Researcher: The target is an N-acetyltransferase from Rhodospirillales.

Target sequence: MILWAEDENEAAKVAQWAALRIPHVSSFGPCQAAAVERHGRTAAVVVFHDWQDVGRSLQVSIAAETPLWASRATLAGLLRYAFVRAGAEVLWSAMPSDNVRAIKFNTGIGFKREAVLRRRFGPKRHAVITSMTRQEWQRSQWGNA

Starting minibinder: MSEEAYEEALRIAKDFLENPEVTFEEYARQIRAIAERQGITDPREQREIMFALVLQALREARER

Structure prediction before any mutation:
Amino acid sequence: MILWAEDENEAAKVAQWAALRIPHVSSFGPCQAAAVERHGRTAAVVVFHDWQDVGRSLQVSIAAETPLWASRATLAGLLRYAFVRAGAEVLWSAMPSDNVRAIKFNTGIGFKREAVLRRRFGPKRHAVITSMTRQEWQRSQWGNA
Amino acid sequence: MSEEAYEEALRIAKDFLENPEVTFEEYARQIRAIAERQGITDPREQREIMFALVLQALREARER
Repeated sequence: MILWAEDENEAAKVAQWAALRIPHVSSFGPCQAAAVERHGRTAAVVVFHDWQDVGRSLQVSIAAETPLWASRATLAGLLRYAFVRAGAEVLWSAMPSDNVRAIKFNTGIGFKREAVLRRRFGPKRHAVITSMTRQEWQRSQWGNA
Repeated sequence: MSEEAYEEALRIAKDFLENPEVTFEEYARQIRAIAERQGITDPREQREIMFALVLQALREARER
């Protein structure tokens, strides 16, 4: 189940949960945030941020309590928010390069590996950048759900 | 945590969620005080309680 923030105040407070777990961030700036629940427990907080008008690009950041945080329905709903409600042309994320499970998760659901950004997460921690375009989403299982 | 302590903490979390002027630091201080009176002194457990309460407050706000 996805519990969406309904205003900027709620979004900031829900996103603070994720900010405390993500090493590069004290805040996300303007954002939308949601708590993901599974089996009556919070499994993750998802933050959509860094919207850029010209390219209609949107960043997603996720802090998960469990590797099993997302059902198919949850993933479909989150991607539908990004590509339909927000209207993004590209959705992208950054993960520590040593977080092999997160990178495999993203590529497994259809994100493509774009780049390595050196020192994004500190002096000795690089980021893997992954993305999904709106066109790729539309052709995927998630766009036909 | 006792039922009474939980309900007190949940009221504080609802106020934090709804009121832009309540800082996280002020919220955290209040929840930590309740947790410590209940014998919960582990900082990691206290932090888990703080955020579980915010998310429960969010859930209850959506049920209306």

Modeller: Nothing here is measured in a lab; every structure and outcome is computed by a prediction model.

Researcher: The first trial is L17Q, in the binder's first helix. What does Leu17 touch, and how does glutamine fare?

Modeller: The starting design has no reliable placement on the target, so Leu17 has no known partners. The mutation ranks worse. The placement stays uncertain, leaving no contacts to explain why.

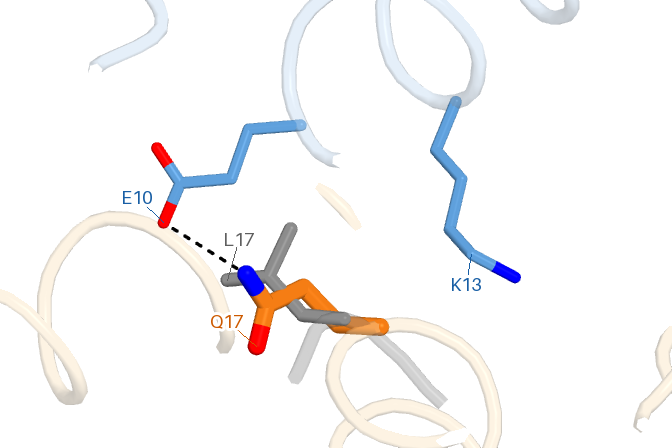
L17Q near target Glu10 and Lys13, with the old side chain gray, the new one orange and target residues blue. The close-ups each come from a single predicted structure, whose polar contacts are dashed; a bond that most other predictions lack is treated as absent in the text.

Researcher: What about L17W with N19E, P20Q and V22E in the following loop, where contacts are equally unknown?

Modeller: That set is computed to be unfavorable. It adds a bulky ring and two negative charges and removes a rigid proline, but no dependable pose emerges to show which matters.

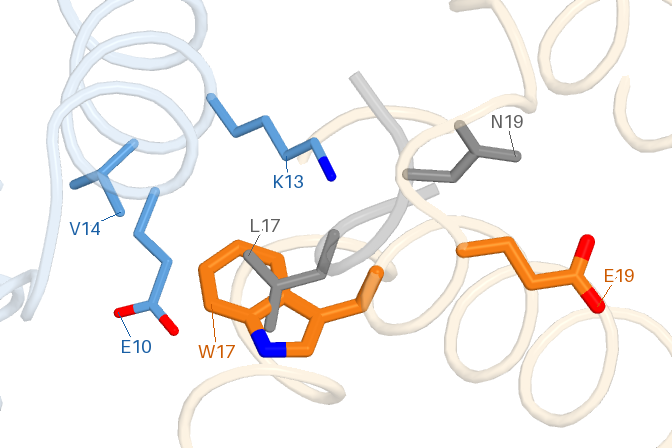
L17W and N19E beside target Glu10, Lys13 and Val14.

Researcher: And L17K and E18L in the first helix, with F51I and L58F in the third?

Modeller: None of the original residues has an established partner. The variant ranks worse and is still not placed reliably, so the mutations cannot be judged individually.

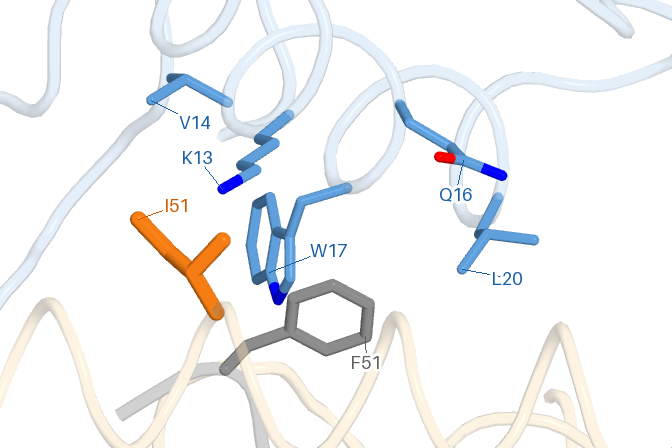
F51I with target Lys13, Val14, Gln16, Trp17 and Leu20.

Researcher: F16R exchanges an aromatic ring in the first helix for a positive charge. Does that help?

Modeller: Phe16 has no assignable contacts either, and arginine is computed to be unfavorable. The binding position remains unresolved, and so does the cause.

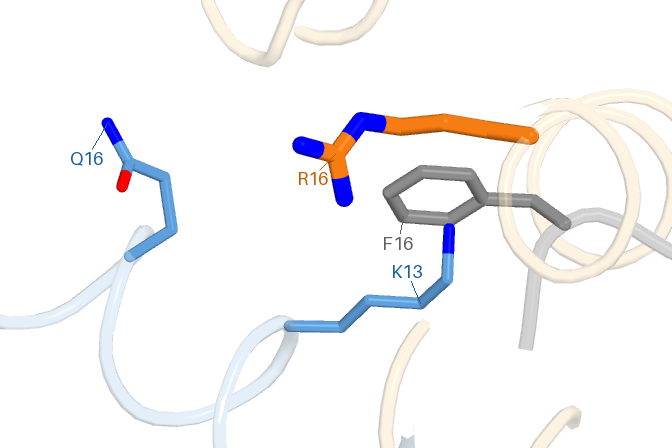
F16R near target Lys13 and Gln16.

Researcher: R62W makes the opposite kind of exchange, near the end of the third helix.

Modeller: Here too the old side chain's partners are unknown. Tryptophan ranks worse, with no trustworthy interface to suggest a reason. The starting design is still the baseline.

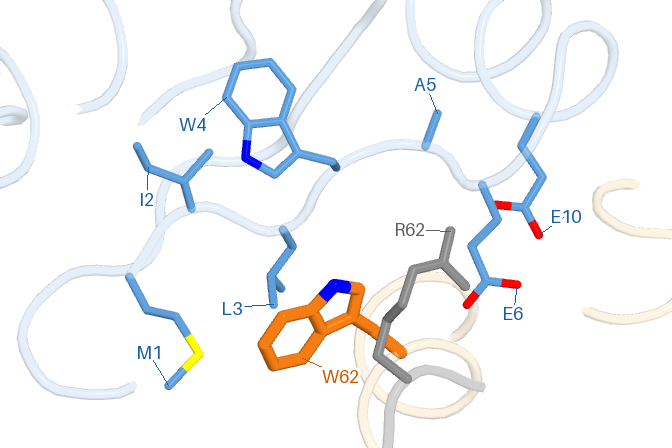
R62W with target Leu3, Trp4, Glu6 and Glu10 among the residues drawn.

Researcher: What happens with R47L, early in the third helix, where Arg47 has no known contacts?

Modeller: It ranks better and becomes the baseline. The binder now has a credible pose, with its first and third helices against the target. Leu47 itself makes no consistent contact, so contacts don't explain the gain. Removing a long, charged side chain may help indirectly.

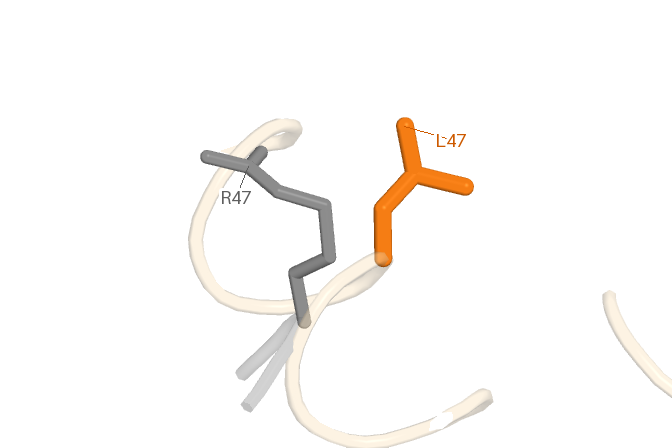
R47L, with no target residue close enough to be drawn.

Researcher: On that baseline, the binder's Leu17 rests against target Glu10 and makes a backbone hydrogen bond to target Asn9. How does L17N do?

Modeller: Far worse in the ranking, and the pose becomes uncertain. Asparagine could offer the same backbone bond, so the likelier problem is its short polar side chain, which supplies less packing surface.

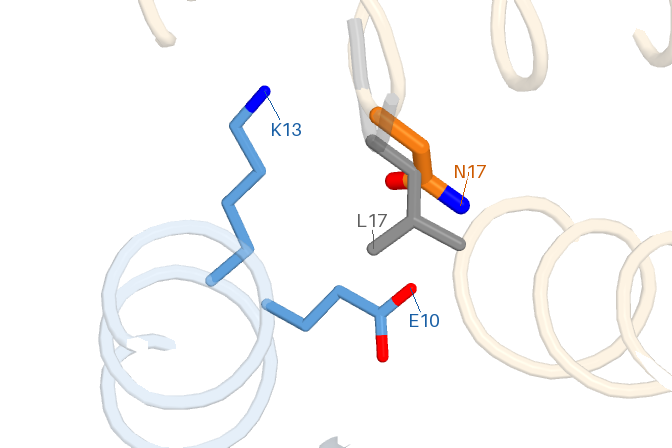
L17N beside target Glu10 and Lys13.

Researcher: Next is R59T, in the third helix. What does the arginine do?

Modeller: It lies against target Leu3 and Glu37, forms a salt bridge with that glutamate and hydrogen-bonds to target Thr42, all on strands. The mutation is computed to be strongly unfavorable, leaving no reliable pose. Threonine probably lacks both the reach and the charge for this site.

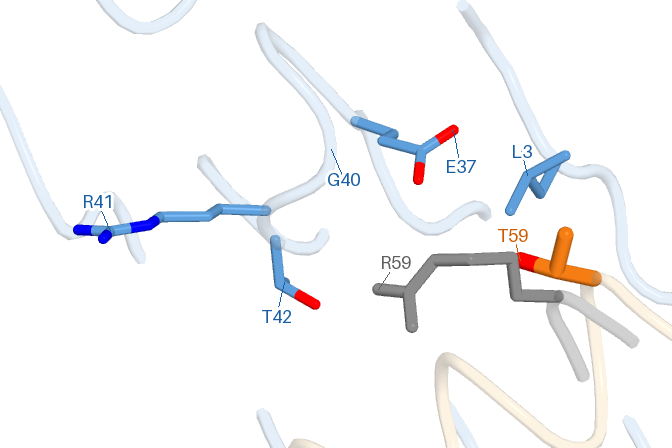
R59T with target Leu3, Glu37 and Thr42.

Researcher: Suppose F16L, F51Y, L55R and R59Q come together. What do the old residues touch?

Modeller: Besides Arg59's contacts, the binder's Phe16 has packing and a backbone hydrogen bond with target Lys13. Phe51 meets target Gln16, Trp17 and Leu20, while Leu55 meets target Trp17, Thr42 and Val45. The combination ranks far worse, and its placement is unclear. Putting charge into a largely nonpolar patch and removing the salt bridge are both plausible causes.

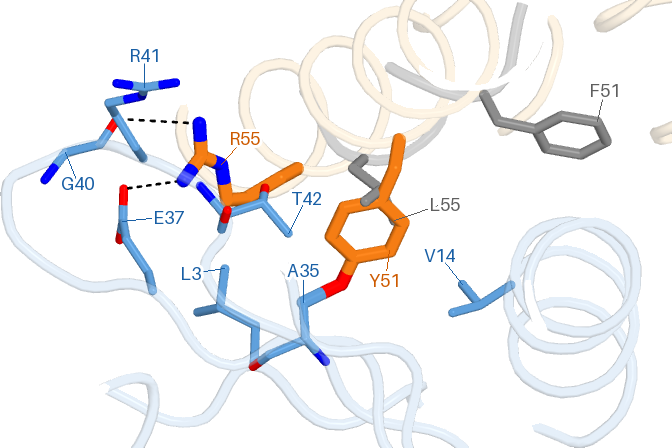
F51Y and L55R with target residues including Val14, Glu37 and Thr42.

Researcher: And E18R, R29A, F51W and L55R?

Modeller: The binder's Glu18 only grazes target Asn9, and Arg29, in the second helix, has no lasting contact. Phe51 and Leu55 flank target Trp17. This variant ranks worse and cannot be placed with confidence. Arginine at 55 may be a poor match for nonpolar neighbours, though it is not tested alone.

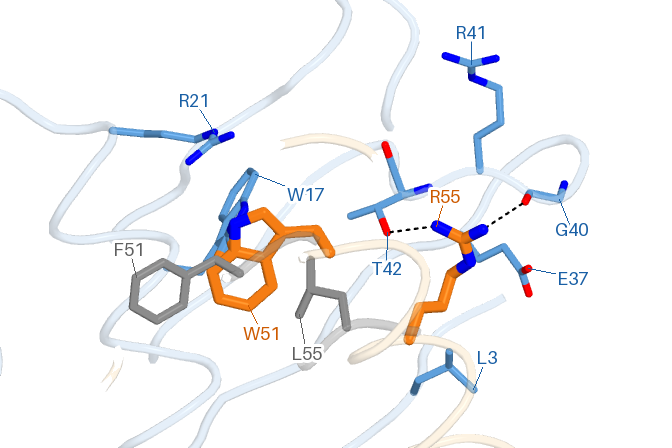
L55R and F51W with target residues including Trp17, Arg21 and Thr42.

Researcher: How about E18I, P20V, L58E and R59F?

Modeller: The binder's Glu18 brushes target Asn9, and Pro20 sits against it. Leu58 covers target Leu3 and Val14, and Arg59 pairs with target Glu37. The result is computed to be strongly unfavorable, with no dependable pose. Glutamate would put charge against two hydrophobic side chains, and phenylalanine cannot form a salt bridge; either could contribute.

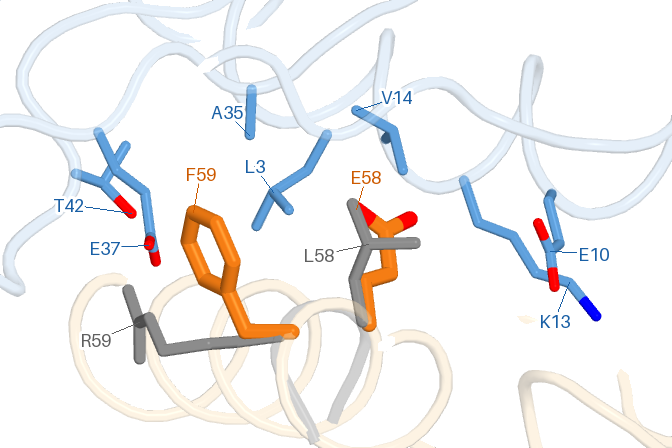
L58E and R59F laid onto the earlier design's pose, with target residues including Leu3, Val14 and Glu37.

Researcher: P20Y by itself changes the binder's loop residue that leans on target Asn9. What follows?

Modeller: It ranks far worse, and the binder's position becomes doubtful. Proline restricts the backbone, so it may hold this loop in a shape that fits. Tyrosine might also be too large there.

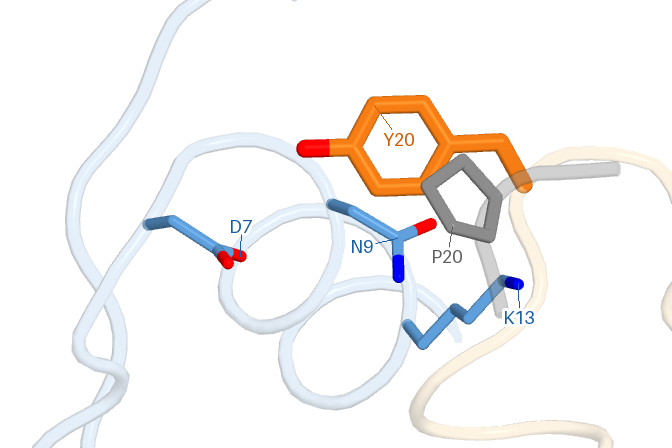
P20Y near target Asp7, Asn9 and Lys13.

Researcher: Now take F16L, E18M, L55R and R59F. The binder's Phe16 touches target Lys13, Glu18 skims target Asn9, and Leu55 and Arg59 reach target Trp17 and Glu37 respectively.

Modeller: Together they are computed to be highly unfavorable, and no convincing pose remains. The charge at 59 goes while one appears at 55, which probably suits neither site. The mutations' separate effects are unknown.

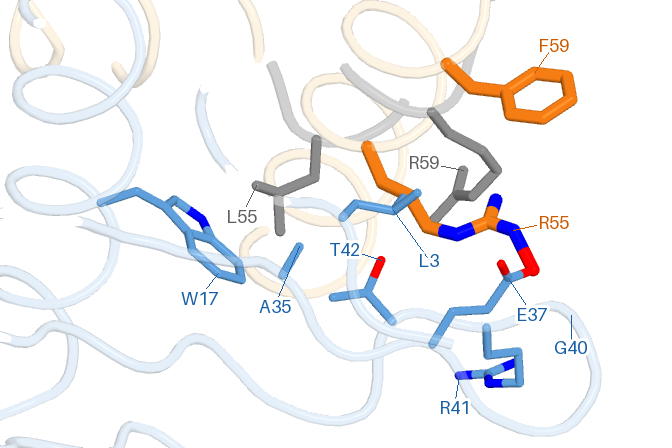
L55R and R59F with target residues including Trp17, Glu37 and Thr42.

Researcher: What about L17F, where the binder's leucine contacts target Asn9 and Glu10?

Modeller: Phenylalanine ranks far better and joins Leu47 in the baseline. It keeps the backbone bond to target Asn9 and the packing on target Glu10, so new partners at this position don't explain the gain. A broad, nonpolar ring may cover the glutamate's carbon chain more fully. That would fit the poorer results with glutamine and asparagine, although the tryptophan-containing variant gives no support to simply adding bulk.

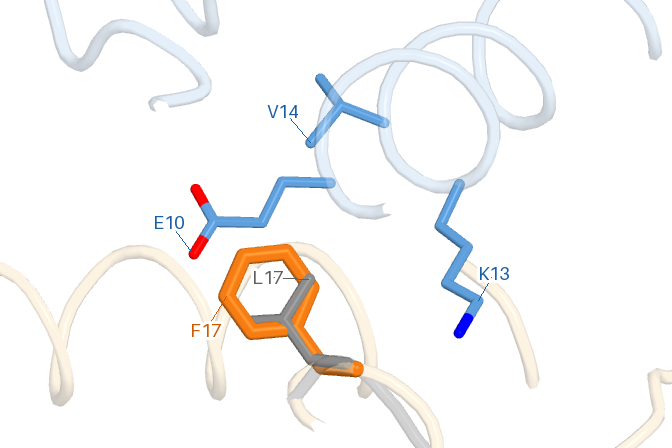
L17F beside target Glu10, Lys13 and Val14.

Researcher: The binder's Leu55 now nestles among target Val14, Trp17, Thr42 and Val45. How does L55Y compare?

Modeller: It ranks far worse. Tyr55 keeps target Thr42 and reaches target Ala35, but loses the other partners. Elsewhere, the binder's Phe24 gains contact with target Gln16, while its Val54 leaves target Lys13. The long, hydroxyl-tipped ring probably cannot fit where leucine does, and shifts the binder.

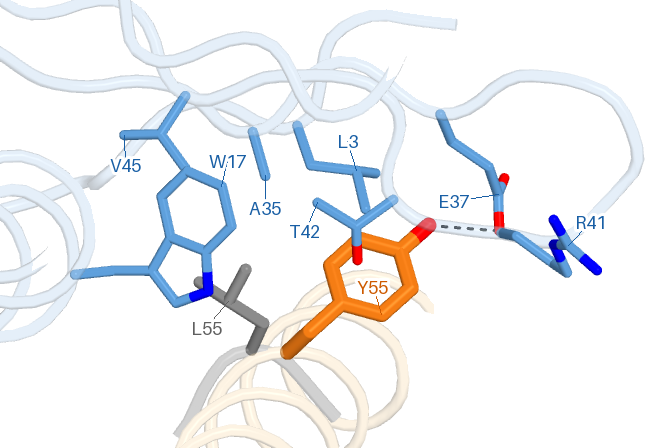
L55Y with target residues including Trp17, Ala35, Thr42 and Val45.

Researcher: What do L47R, V54T, L55P and L58F do to the third helix?

Modeller: In this baseline, the binder's Leu47 touches target Leu20, Val54 touches target Lys13, Leu55 fills the patch by target Trp17, and Leu58 meets target Leu3. The set is computed to be strongly unfavorable, with no reliable placement. Proline tends to break helices, and Arg47 reverses an earlier gain, but neither can be singled out.

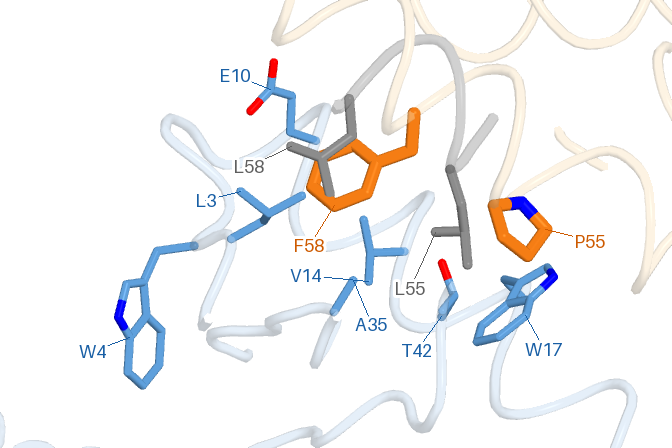
L58F and L55P with target residues including Leu3, Val14 and Trp17.

Researcher: And F16Y, E18S, A35L and F51H?

Modeller: The binder's Phe16 contacts target Lys13, Glu18 grazes target Asn9, and Ala35, in the second helix, has no regular partner. Phe51 lies against target Gln16, Trp17 and Leu20. This variant ranks better, so all these mutations enter the baseline.

Tyr16 keeps the packing and backbone bond, Ser18 remains marginal, and Leu35 has no steady contact. His51 retains target Gln16 and Trp17 but gives up target Leu20. A smaller polar ring may suit the neighbouring glutamine, but the contacts don't explain the gain, and no single mutation can take the credit.

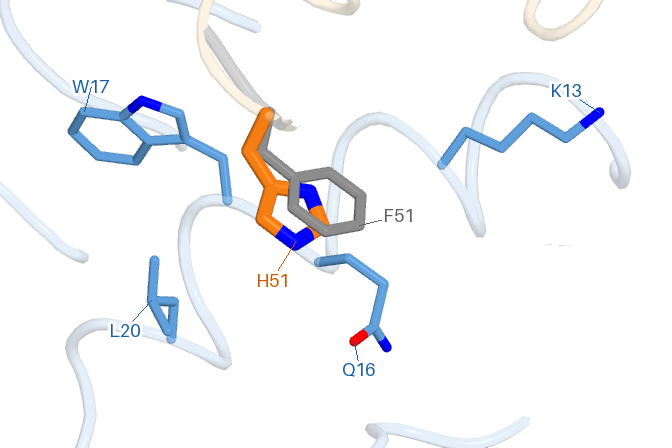
F51H with target Lys13, Gln16, Trp17 and Leu20.

Researcher: L58W enlarges the binder residue resting on target Leu3. What does that do?

Modeller: It is computed to be highly unfavorable, and the pose is no longer dependable. Tryptophan is hydrophobic too, so crowding is the likely problem. The site seems to suit a compact nonpolar side chain, consistent with the poorer variants carrying phenylalanine or glutamate there.

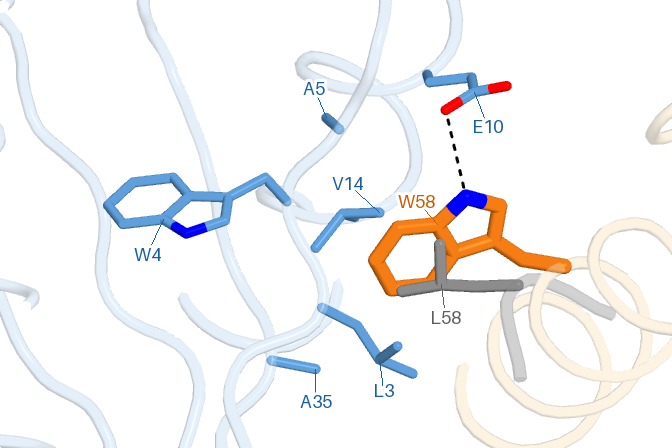
L58W with target residues including Leu3, Trp4 and Val14.

Researcher: What about F17Y, N19E, P20H and R62W?

Modeller: The binder's Phe17 contacts target Asn9 and Glu10, Asn19 makes a backbone hydrogen bond to target Lys13, and Pro20 touches target Asn9. Arg62 lies against target Leu3 and Glu6, hydrogen-bonds to the backbone of target Trp4, and forms salt bridges with target Glu6 and Glu10.

The variant ranks far worse and has no credible pose. Tryptophan cannot replace those salt bridges, and losing the proline may disturb the loop. Both positions also fare poorly when changed alone, though their shares here are unknown.

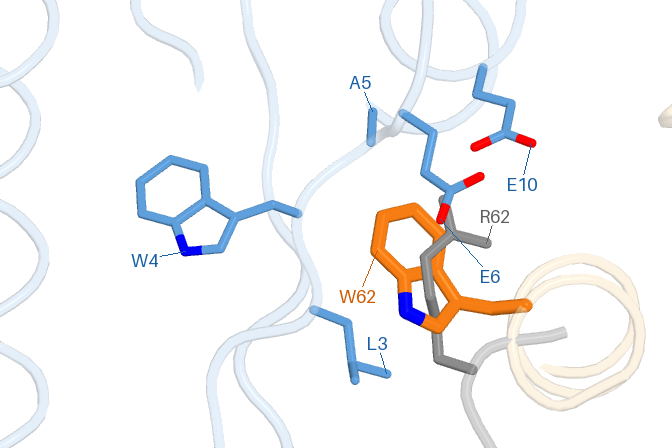
R62W with target Leu3, Trp4, Ala5, Glu6 and Glu10.

Researcher: Which design is best overall?

Modeller: The one carrying F16Y, L17F, E18S, A35L, R47L and F51H. It ranks far better than the start and has a confidently predicted interface, though whether it really binds is unknown.

Final sequence: MSEEAYEEALRIAKDYFSNPEVTFEEYARQIRAILERQGITDPREQLEIMHALVLQALREARER

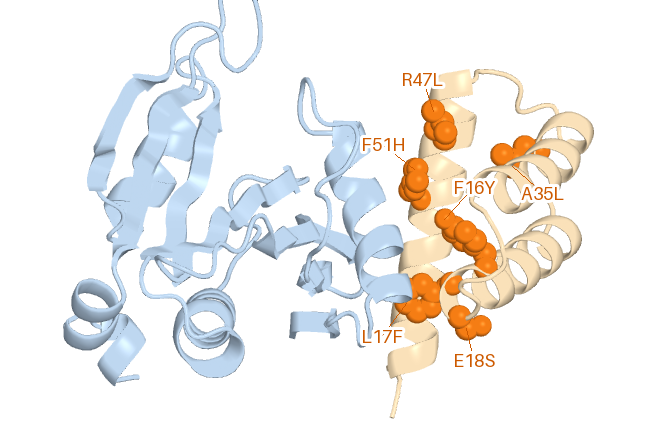
The whole final complex, with the target pale blue, the binder pale orange and side chains that differ from the start as orange spheres.

Researcher: So what does this target want from a binder?

Modeller: The predictions favor a third helix with nonpolar packing followed by positive charge. That means leucine at 47 by target Leu20, at 55 against target Val14, Trp17 and Thr42, and at 58 on target Leu3. Val54 rests on target Lys13, and a ring at 51, histidine in the best design, meets target Gln16 and Trp17. Arginines at 59 and 62 supply reach and charge, the first for target Glu37 and the second for target Glu6 and Glu10.

In the binder's first helix and loop, they favor an aromatic residue at 16 against target Lys13, phenylalanine at 17 against target Glu10, and proline at 20 by target Asn9. Positions 16, 17 and 19 also make backbone hydrogen bonds to the target.

The predictions argue against small polar side chains at 17, large rings at 55 or 58, and replacing Pro20, Arg59 or Arg62. Charge at 55 or 58 and proline at 55 also look unfavorable, though that evidence comes only from combined mutations.